# Fitting a Nanobody to the Strands of a Cupredoxin Domain

The surface this nanobody covers consists of β-strands and their adjoining loops, where valines and a phenylalanine lie among acidic side chains. It belongs to our target, a cupredoxin domain-containing protein from Lactobacillaceae.

Target sequence: MKLSALFHKTPKATIKDGQQTAHITVGEKGYEPATIELTANTSIKLVFNRTNDSMCMARVQGEHPAFDVELPLNQDVVVTLDGLTPGTYQYHCGMNMFHGQLVVK

Starting nanobody: QVQLVESGGGLVQAGGSLRLSCAASGSISRISIMGWYRQAPGKQREVVATSFTGGRTYYADSVKGRFTISRDNDKNTVDLQMNNLKPEDTADYYCRALIVISPTEFRAYWGQGTQVTVSS

Predicted starting complex, target first:
């Protein structure tokens, strides 16, 4: 357990009109934020903005929830997904080198 | 308007086989992924198999070696061949697709479900 992690708040998606939105920058350090909290059983809008021109970051992929999305540079890409049950869900870049996670409560 | 329609469910004895099919129709420019989920009574919905862009597949551990997903991009269909079925495979099976609305917008859609019952 890292002591610094005890004081760090996981960013939360914002909810409006029954839909939650999470903004994720795809940058030099990978996904920012790398972990984001979502509300269970609520539709999810992931908004990716890629600023890193590496080939790995040209795609973002998840197995559960399943998605596979191309990310052009410097454009907001919106992925609208069904709601998820409580749990932790992973996604990654096209070469599986950078990872992000969705913590659903 | 996009619709996903499943077919092929039914009652089968343990050890038997079924083939599920799902067709996507409506205003569709491109489909990124198609796949199958299932939900048994009283349980959470779980992924069964996914066909990704480019032909890569994913299978849940519980179905590996028994189930095969195949996709036809010309027909916008995805099939699930289920072999060596077990009573624990009994569930409602749902088709799911991630559809490309535009180069910057992707949206998930679900079918209505088809029931598979595996008797011992």
């Amino acid at each position: 357990m890292k002591l610094s992690a005890l004081f760090h708040k996981t960013p939360k998606a914002t909810i409006k009109d029954g839909q939650q939105t999470a903004h994720i920058t795809v940058g030099e350090k990978g996904y920012e934020p790398a972990t984001i909290e979502l509300t269970a059983n609520t539709s999810i809008k992931l908004v990716f903005n890629r600023t890193n021109d590496s080939m790995c970051m040209a795609r973002v992929q998840g197995e559960h929830p399943a998605f596979d999305v191309e990310l052009p540079l410097n454009q907001d890409v919106v992925v609208t997904l069904d709601g998820l049950t409580p749990g932790t869900y992973q996604y990654h870049c096209g070469m599986n080198m950078f990872h992000g996670q969705l913590v659903v409560k | 308007q996009v619709q996903l329609v499943e077919s092929g469910g039914g009652l089968v004895q343990a050890g038997g086989s079924l083939r599920l099919s799902c067709a996507a129709s409506g205003s569709i420019s491109r489909i990124s992924i198609m796949g199958w989920y299932r939900q048994a009574p009283g349980k959470q919905r779980e992924v069964v198999a996914t066909s990704f862009t480019g032909g890569r597949t994913y299978y849940a551990d519980s179905v590996k070696g028994r189930f095969t997903i195949s996709r036809d991009n010309d027909k916008n269909t995805v099939d699930l061949q289920m072999n060596n079925l077990k009573p624990e495979d009994t569930a409602d099976y749902y088709c799911r697709a991630l559809i490309v609305i535009s180069p910057t917008e992707f949206r998930a859609y679900w079918g209505q479900g088809t029931q598979v019952t595996v008797s011992s």

Each chain is numbered sequentially, not by an antibody scheme. Target residues are marked as such, and all others belong to the binder. Every structure and outcome here is computed rather than measured, and may be mistaken.

At the start, CDR3 pairs backbone to backbone with the target strand carrying V78 and T80, while CDR1 and CDR2 meet the target's stretch from E63 to E70. Each trial mutates the incumbent, the best design so far, and its mutations carry forward only if the variant takes over.

## 1. S32Y/F52L/P103V

S32 in CDR1 hydrogen-bonds to the backbone of target D68, F52 in CDR2 rests against target E63 and D68, and P103 in CDR3 grazes target V77. What does S32Y/F52L/P103V do?

Prediction: The variant is far less likely to bind, by the model, and no reliable complex emerges. Tyrosine may crowd a space that suited serine, but we cannot separate the three mutations.

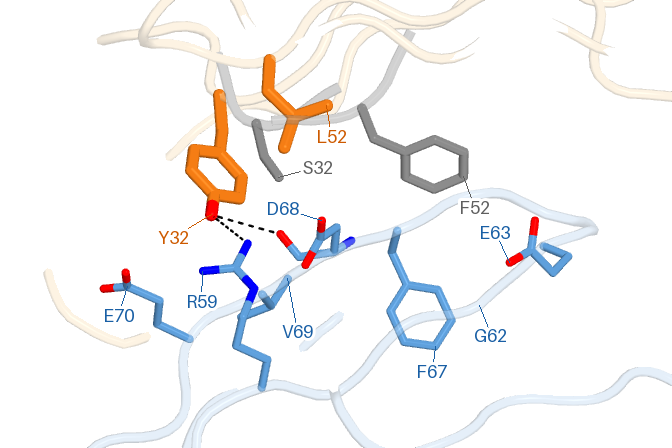
S32Y and F52L near target E63, F67 and D68, with old side chains gray, new ones orange and target residues blue. Dashes in these pictures mark polar contacts in a single prediction; the description keeps to bonds found in a majority of the models.

## 2. T104V

T104 in CDR3 lies against target V77 and bonds backbone to backbone with target V78. Does it matter if T104V exchanges its hydroxyl for a methyl?

Prediction: Binding is about as likely as before in the model, so threonine stays. Valine keeps those contacts and also reaches target Q75. The hydroxyl appears dispensable.

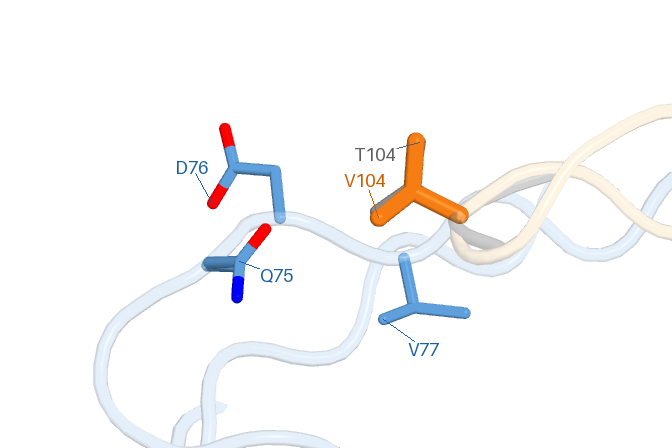
T104V beside target Q75, D76 and V77.

## 3. S32F/T104Q/F106S

F106 in CDR3 covers target V69, V77 and V79, and its backbone pairs with target V78 and T80. With S32 bonded to target D68 and T104 against target V77, how does S32F/T104Q/F106S fare?

Prediction: The model finds binding far less likely and cannot place the nanobody with confidence. Serine probably leaves the valines uncovered, although either accompanying mutation could contribute.

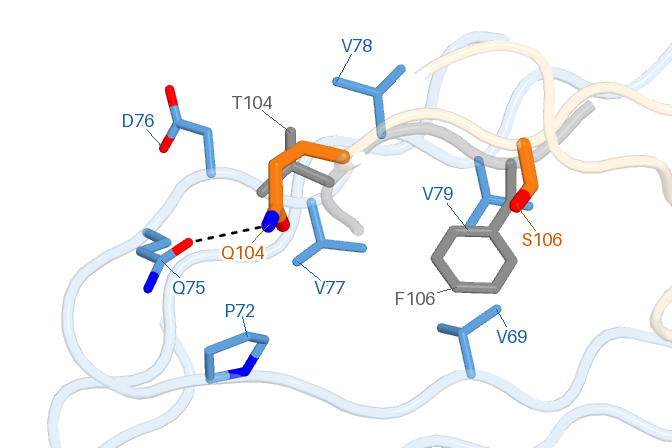
F106S and T104Q with target V69, Q75, V77 and V79.

## 4. S32T/R56P/E105G

R56 in CDR2 forms a salt bridge with target E63, E105 in CDR3 brushes target V78, and S32 bonds to target D68. What follows from S32T/R56P/E105G?

Prediction: This design is much less likely to bind, by the model, which leaves no dependable contacts to inspect. Proline restricts a backbone and glycine loosens it, so altered loop shapes are one possible cause.

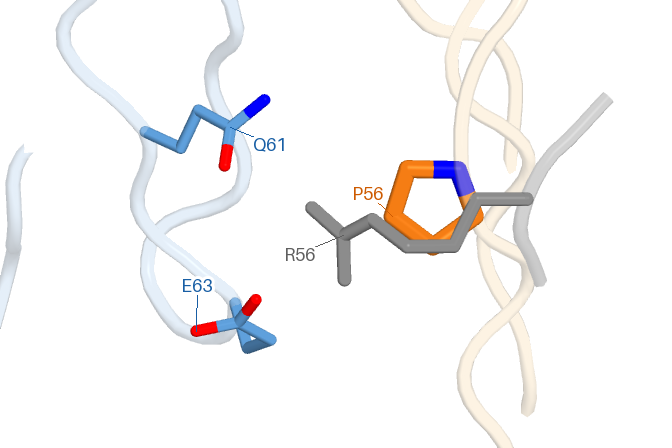
R56P near target Q61 and E63, with the variant laid onto the earlier design's pose.

## 5. F52W

The ring of F52 sits against target E63 and D68. What happens when F52W enlarges it?

Prediction: The modelled chance of binding hardly moves, and the incumbent remains. Tryptophan touches the same residues, suggesting that there is room for a larger ring but little to gain from it.

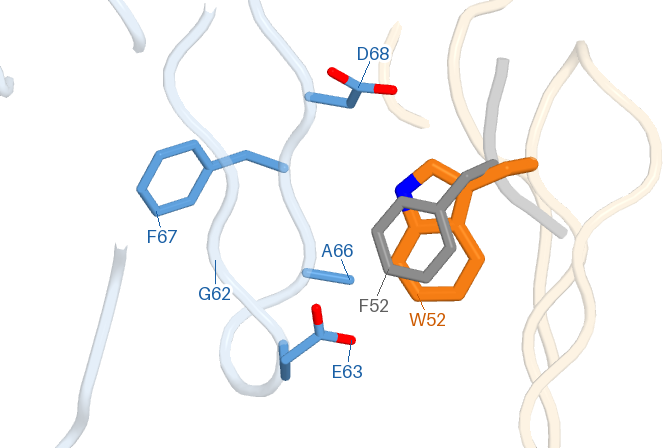
F52W with target E63, A66 and D68.

## 6. L98Y

L98 in CDR3 leans on target F67. How does the interface respond when L98Y puts a ring beside that ring?

Prediction: Binding becomes far less likely, by the model, with no convincing arrangement of the two proteins. This mutation stands alone, so position 98 is sensitive. Tyrosine may be too bulky or too polar for the space.

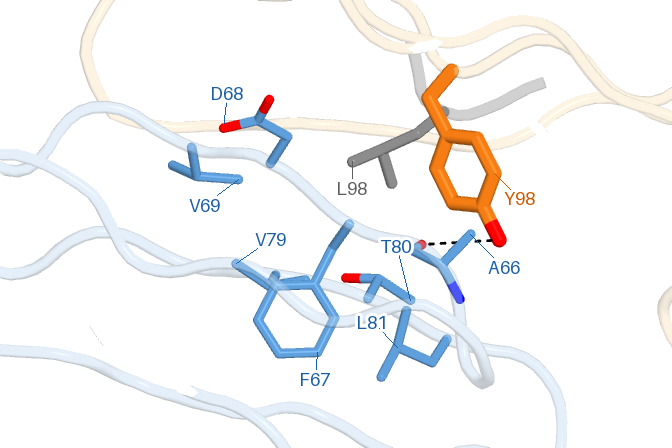
L98Y among target F67, V69, V79 and L81.

## 7. T53V/F106Q/R107Y

T53 in CDR2 just reaches target R59 and D68, F106 covers the target's valines, and R107 in CDR3 lies against target T80. What should we expect of T53V/F106Q/R107Y?

Prediction: The model rates it far less likely to bind and offers no trustworthy structure. Polar glutamine is plausibly a poor partner for valines, though its effect is not isolated here.

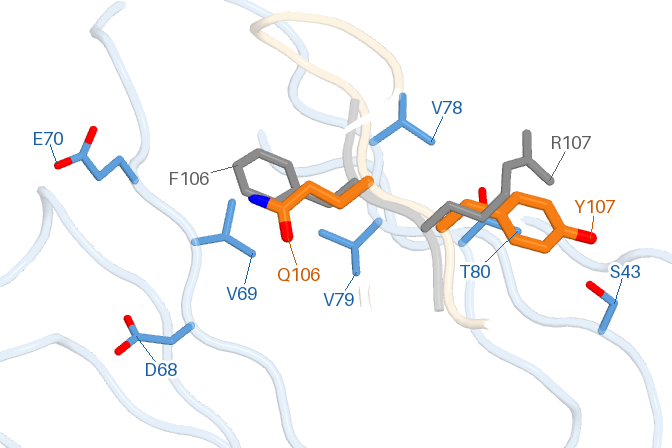
F106Q and R107Y with target V69, V79 and T80.

## 8. F52R/Y58K/A108N

In CDR2, F52 touches target E63 and D68, and Y58 touches target E63. A108 in CDR3 pairs with the backbone of target T80 and contacts target L81. How does this acidic surface receive F52R/Y58K/A108N?

Prediction: By the model, the variant is less likely to bind. R52 forms a salt bridge with target D68, K58 forms one with target E63, and N108 keeps alanine's contacts. Elsewhere, Y37 gains a bond to the backbone of target A66, but R30 in CDR1 loses its salt bridge to target E70 and S32 its bond to target D68. The new charge pairs may come at the expense of CDR1's fit.

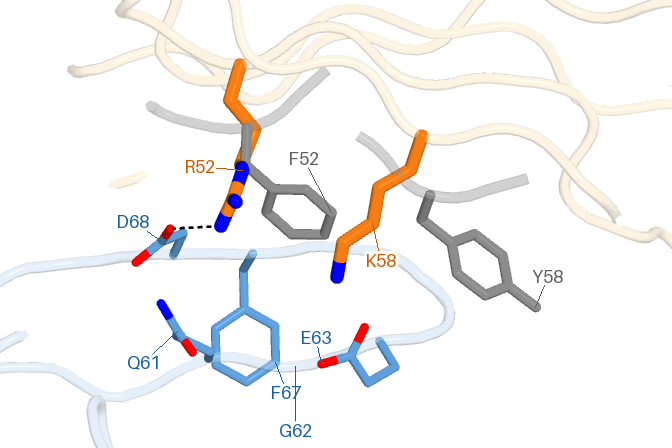
F52R and Y58K near target E63 and D68.

## 9. R96K/L98F/E105L

R96 in CDR3 hydrogen-bonds to the backbone of target A66 and forms a salt bridge with target D82. L98 meets target F67, and E105 skims target V78. Where does R96K/L98F/E105L leave us?

Prediction: With a design far less likely to bind, by the model, and no credible complex. A ring at 98 may crowd the site, as suspected for tyrosine, and lysine may miss arginine's hydrogen-bond geometry. Neither explanation is tested separately.

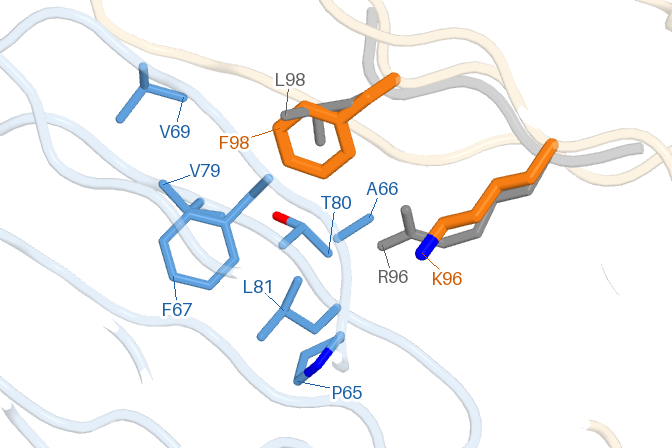
L98F and R96K with target P65, A66, F67 and L81.

## 10. I33W/Y58F/T104A

I33 in CDR1 nestles against target A66 and F67, Y58 against target E63, and T104 against target V77. What is the effect of I33W/Y58F/T104A?

Prediction: The computed likelihood of binding falls sharply, and the nanobody's placement becomes uncertain. Tryptophan might not fit beside target F67, but the trimmed side chains could also matter.

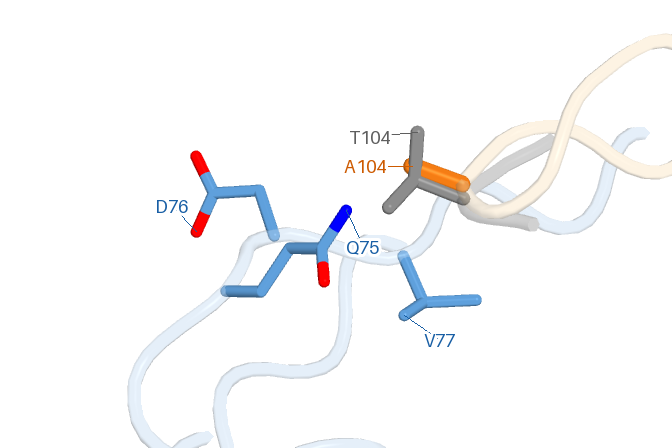
T104A beside target Q75, D76 and V77.

## 11. F106Y

F106 spans target V69, V77 and V79 while its backbone pairs with target V78 and T80. What difference does the added hydroxyl of F106Y make?

Prediction: The design is more likely to bind, by the model, and becomes the incumbent. Y106 keeps those contacts and adds a hydrogen bond to the backbone of target E70, while framework Q44 loses touch with target T85. The gain probably comes from anchoring the ring's tip while still covering the valines.

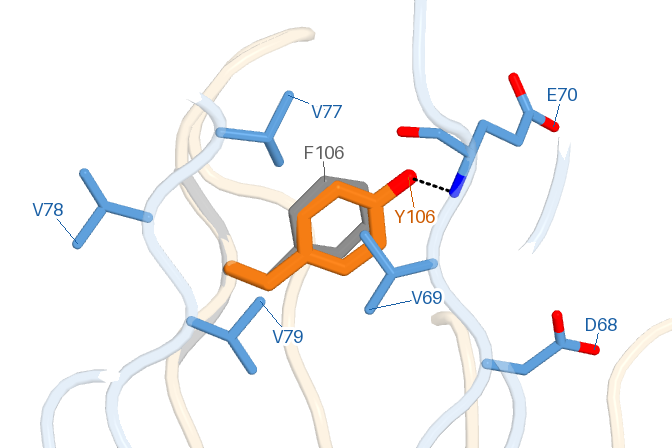
F106Y with target V69, E70, V77 and V79.

## 12. S29L/F52Y/T104V

In this incumbent, S29 in CDR1 has no lasting target contact, F52 rests on target A66, and T104 touches target Q75 and V77. How does S29L/F52Y/T104V compare?

Prediction: The model judges binding more likely, so all three mutations join Y106 in the incumbent. L29 still has no steady partner, Y52 only grazes target G62, E63 and A66, and V104 keeps threonine's contacts. These contacts do not explain the gain, and no single mutation can claim it.

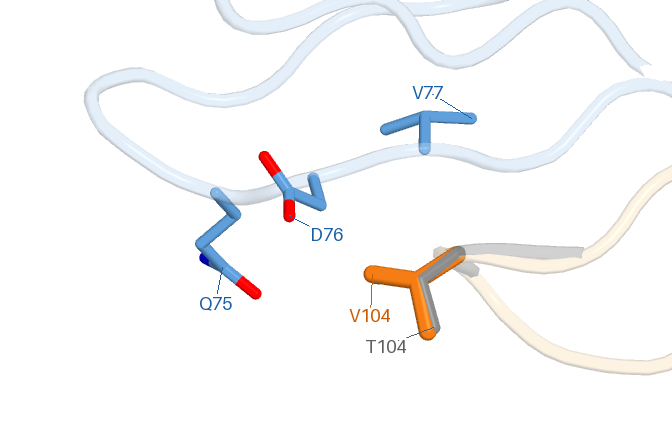
T104V next to target Q75, D76 and V77.

## 13. Y52T/T53H/L98M

Y52 lightly touches target G62, E63 and A66, T53 now hydrogen-bonds to target D68, and L98 rests on target F67. What comes of Y52T/T53H/L98M?

Prediction: Binding is less likely in the model. M98 reaches target V79 as well as F67, but T52 merely brushes target D68 and H53 has no stable contact. I33 also loses its contact with target D68, and R56 its salt bridge with target E63. A loosened CDR2 may outweigh whatever methionine adds.

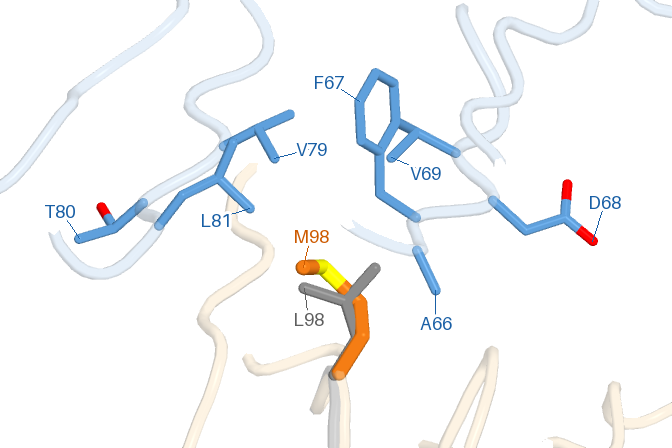
L98M among target F67, V69, V79 and L81.

## 14. Y106M

Y106 covers the target's valines and bonds to the backbone of target E70. What if Y106M supplies a flexible, nonpolar chain instead?

Prediction: The variant is far less likely to bind, by the model. The backbone pairing survives, but of the target's valines methionine touches only V69. The hydrogen bond to target E70 disappears, as does R30's salt bridge to it. Hydrophobicity alone seems insufficient without the breadth of a ring.

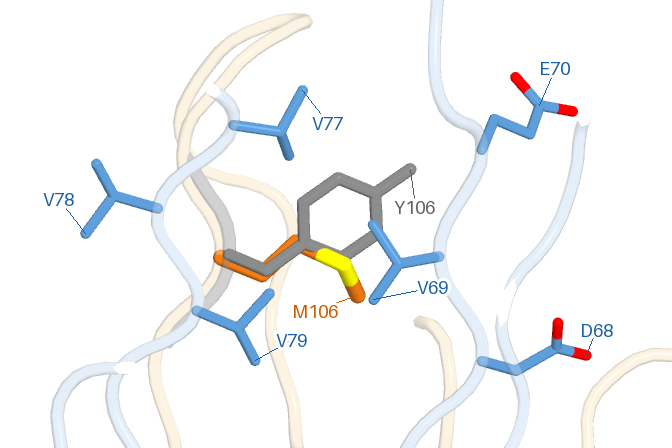
Y106M with target V69, E70, V77 and V79.

## 15. R107T

R107 lies against target T80. Does it matter if R107T shortens the side chain and removes its charge?

Prediction: The model sees essentially the same chance of binding, and arginine stays. Threonine also contacts target T80, so neither length nor charge appears necessary for that contact.

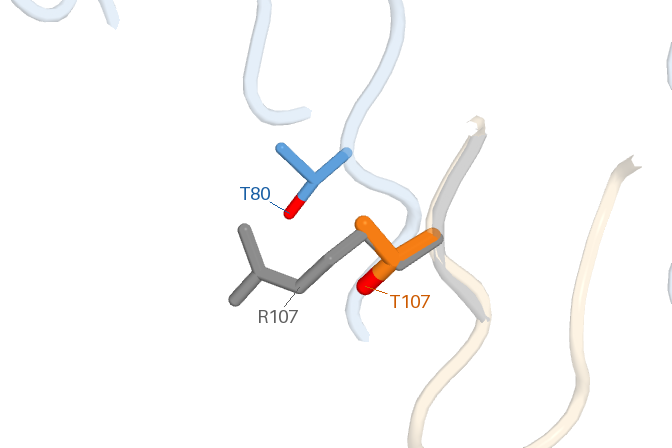
R107T beside target T80.

## 16. E105D

E105 makes only glancing contact with target V78. What changes when E105D draws its charge closer to the backbone?

Prediction: Binding is neither more nor less likely to any clear degree, by the model, so glutamate is kept. D105 still grazes target V78, while V104 loses target Q75, a contact that seems to matter little.

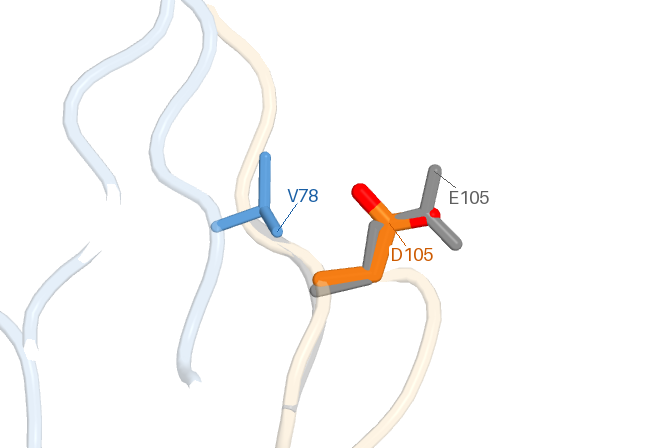
E105D beside target V78.

## 17. Y106R

Y106 lies across the target's valines and reaches the backbone of target E70, an acidic residue. How does a positive charge fare there, in Y106R?

Prediction: By the model, binding is much less likely. R106 forms a salt bridge with target E70 and retains the backbone pairing and target V69 and V79. It loses target V77 and the hydroxyl's hydrogen bond. The charge pair apparently cannot repay the loss of the ring over this nonpolar patch.

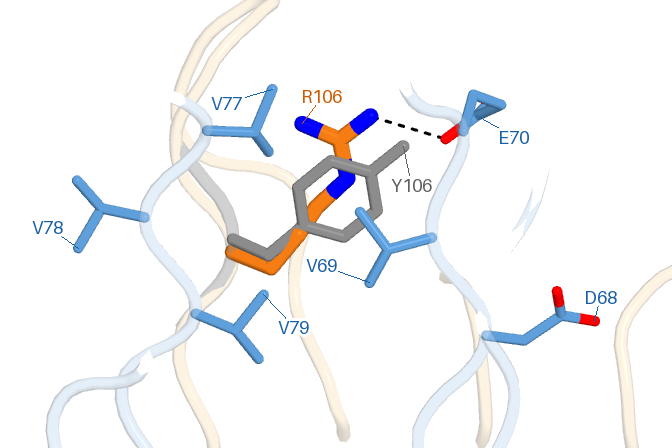
Y106R with target V69, E70, V77 and V79.

## 18. L98D

L98 makes a nonpolar contact with target F67. What does the shorter, acidic side chain of L98D do?

Prediction: It makes binding far less likely in the model, and no reliable complex remains. Burying a carboxylate beside phenylalanine, on an already acidic surface, is probably costly. Together with L98Y, this suggests that both size and polarity matter here.

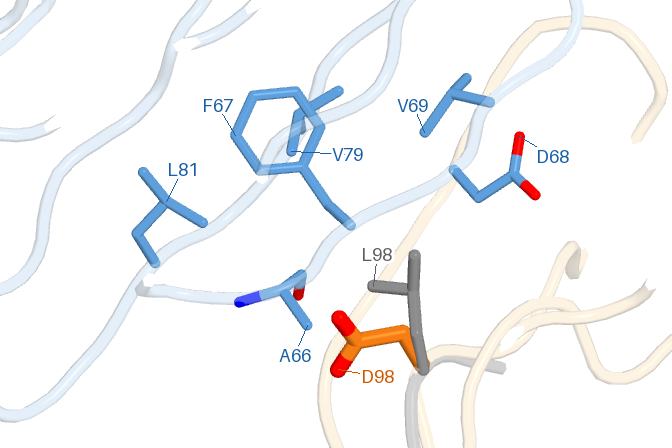
L98D among target F67, D68, V79 and L81.

## 19. R56A

R56 holds a salt bridge with target E63. What happens when R56A cuts it back to a methyl group?

Prediction: The design is about equally likely to bind, by the model, and the incumbent stands. A56 has no steady target contact. The bridge may contribute little because water competes for both charges.

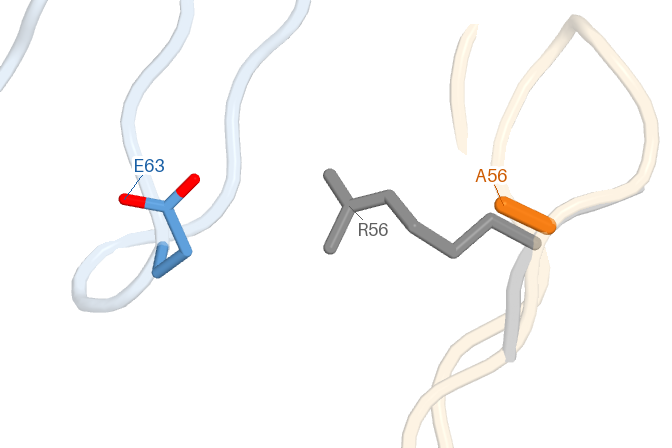
R56A near target E63.

## What this target wants

The best design carries S29L/F52Y/T104V/F106Y. By the model, it is far more likely to bind than the starting nanobody, and its interface is predicted with confidence.

Final sequence: QVQLVESGGGLVQAGGSLRLSCAASGSILRISIMGWYRQAPGKQREVVATSYTGGRTYYADSVKGRFTISRDNDKNTVDLQMNNLKPEDTADYYCRALIVISPVEYRAYWGQGTQVTVSS

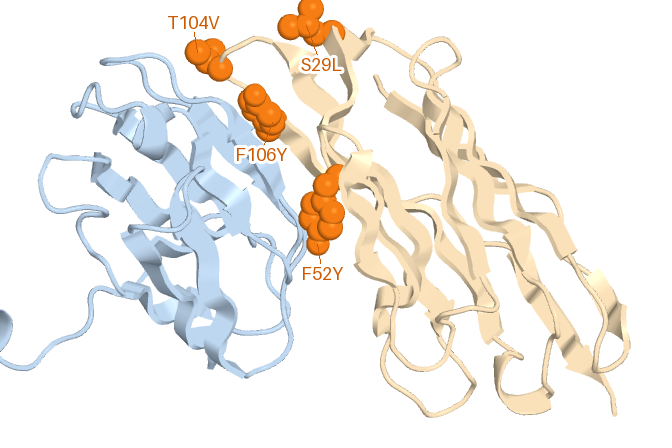
The final complex, with the target pale blue, the binder pale orange and side chains that differ from the start as orange spheres.

The predictions favor a CDR3 whose backbone at 104, 106 and 108 pairs with target V78 and T80. The clearest side-chain preference is tyrosine at 106, with its ring over target V69, V77 and V79 and its hydroxyl at the backbone of target E70. At 98 they favor leucine, a medium-sized nonpolar residue, against target F67.

Around this core, the final model has R30 paired with target E70, S32 and T53 bonded to target D68, I33 against target F67, R96 bonded to target A66, and framework W110 bonded to target D82. None was mutated alone, so keeping them is a cautious choice. Position 52 accepts different aromatic rings, while its non-aromatic replacements appear only in unfavorable combinations. There is latitude for threonine or valine at 104, either acid at 105, threonine at 107 and alanine at 56.

The predictions argue against giving up the ring at 106, placing tyrosine or aspartate at 98, or choosing mutations for salt bridges alone. Even on this acidic surface, they favor well-fitted nonpolar contacts supported by hydrogen bonds to the target's backbone.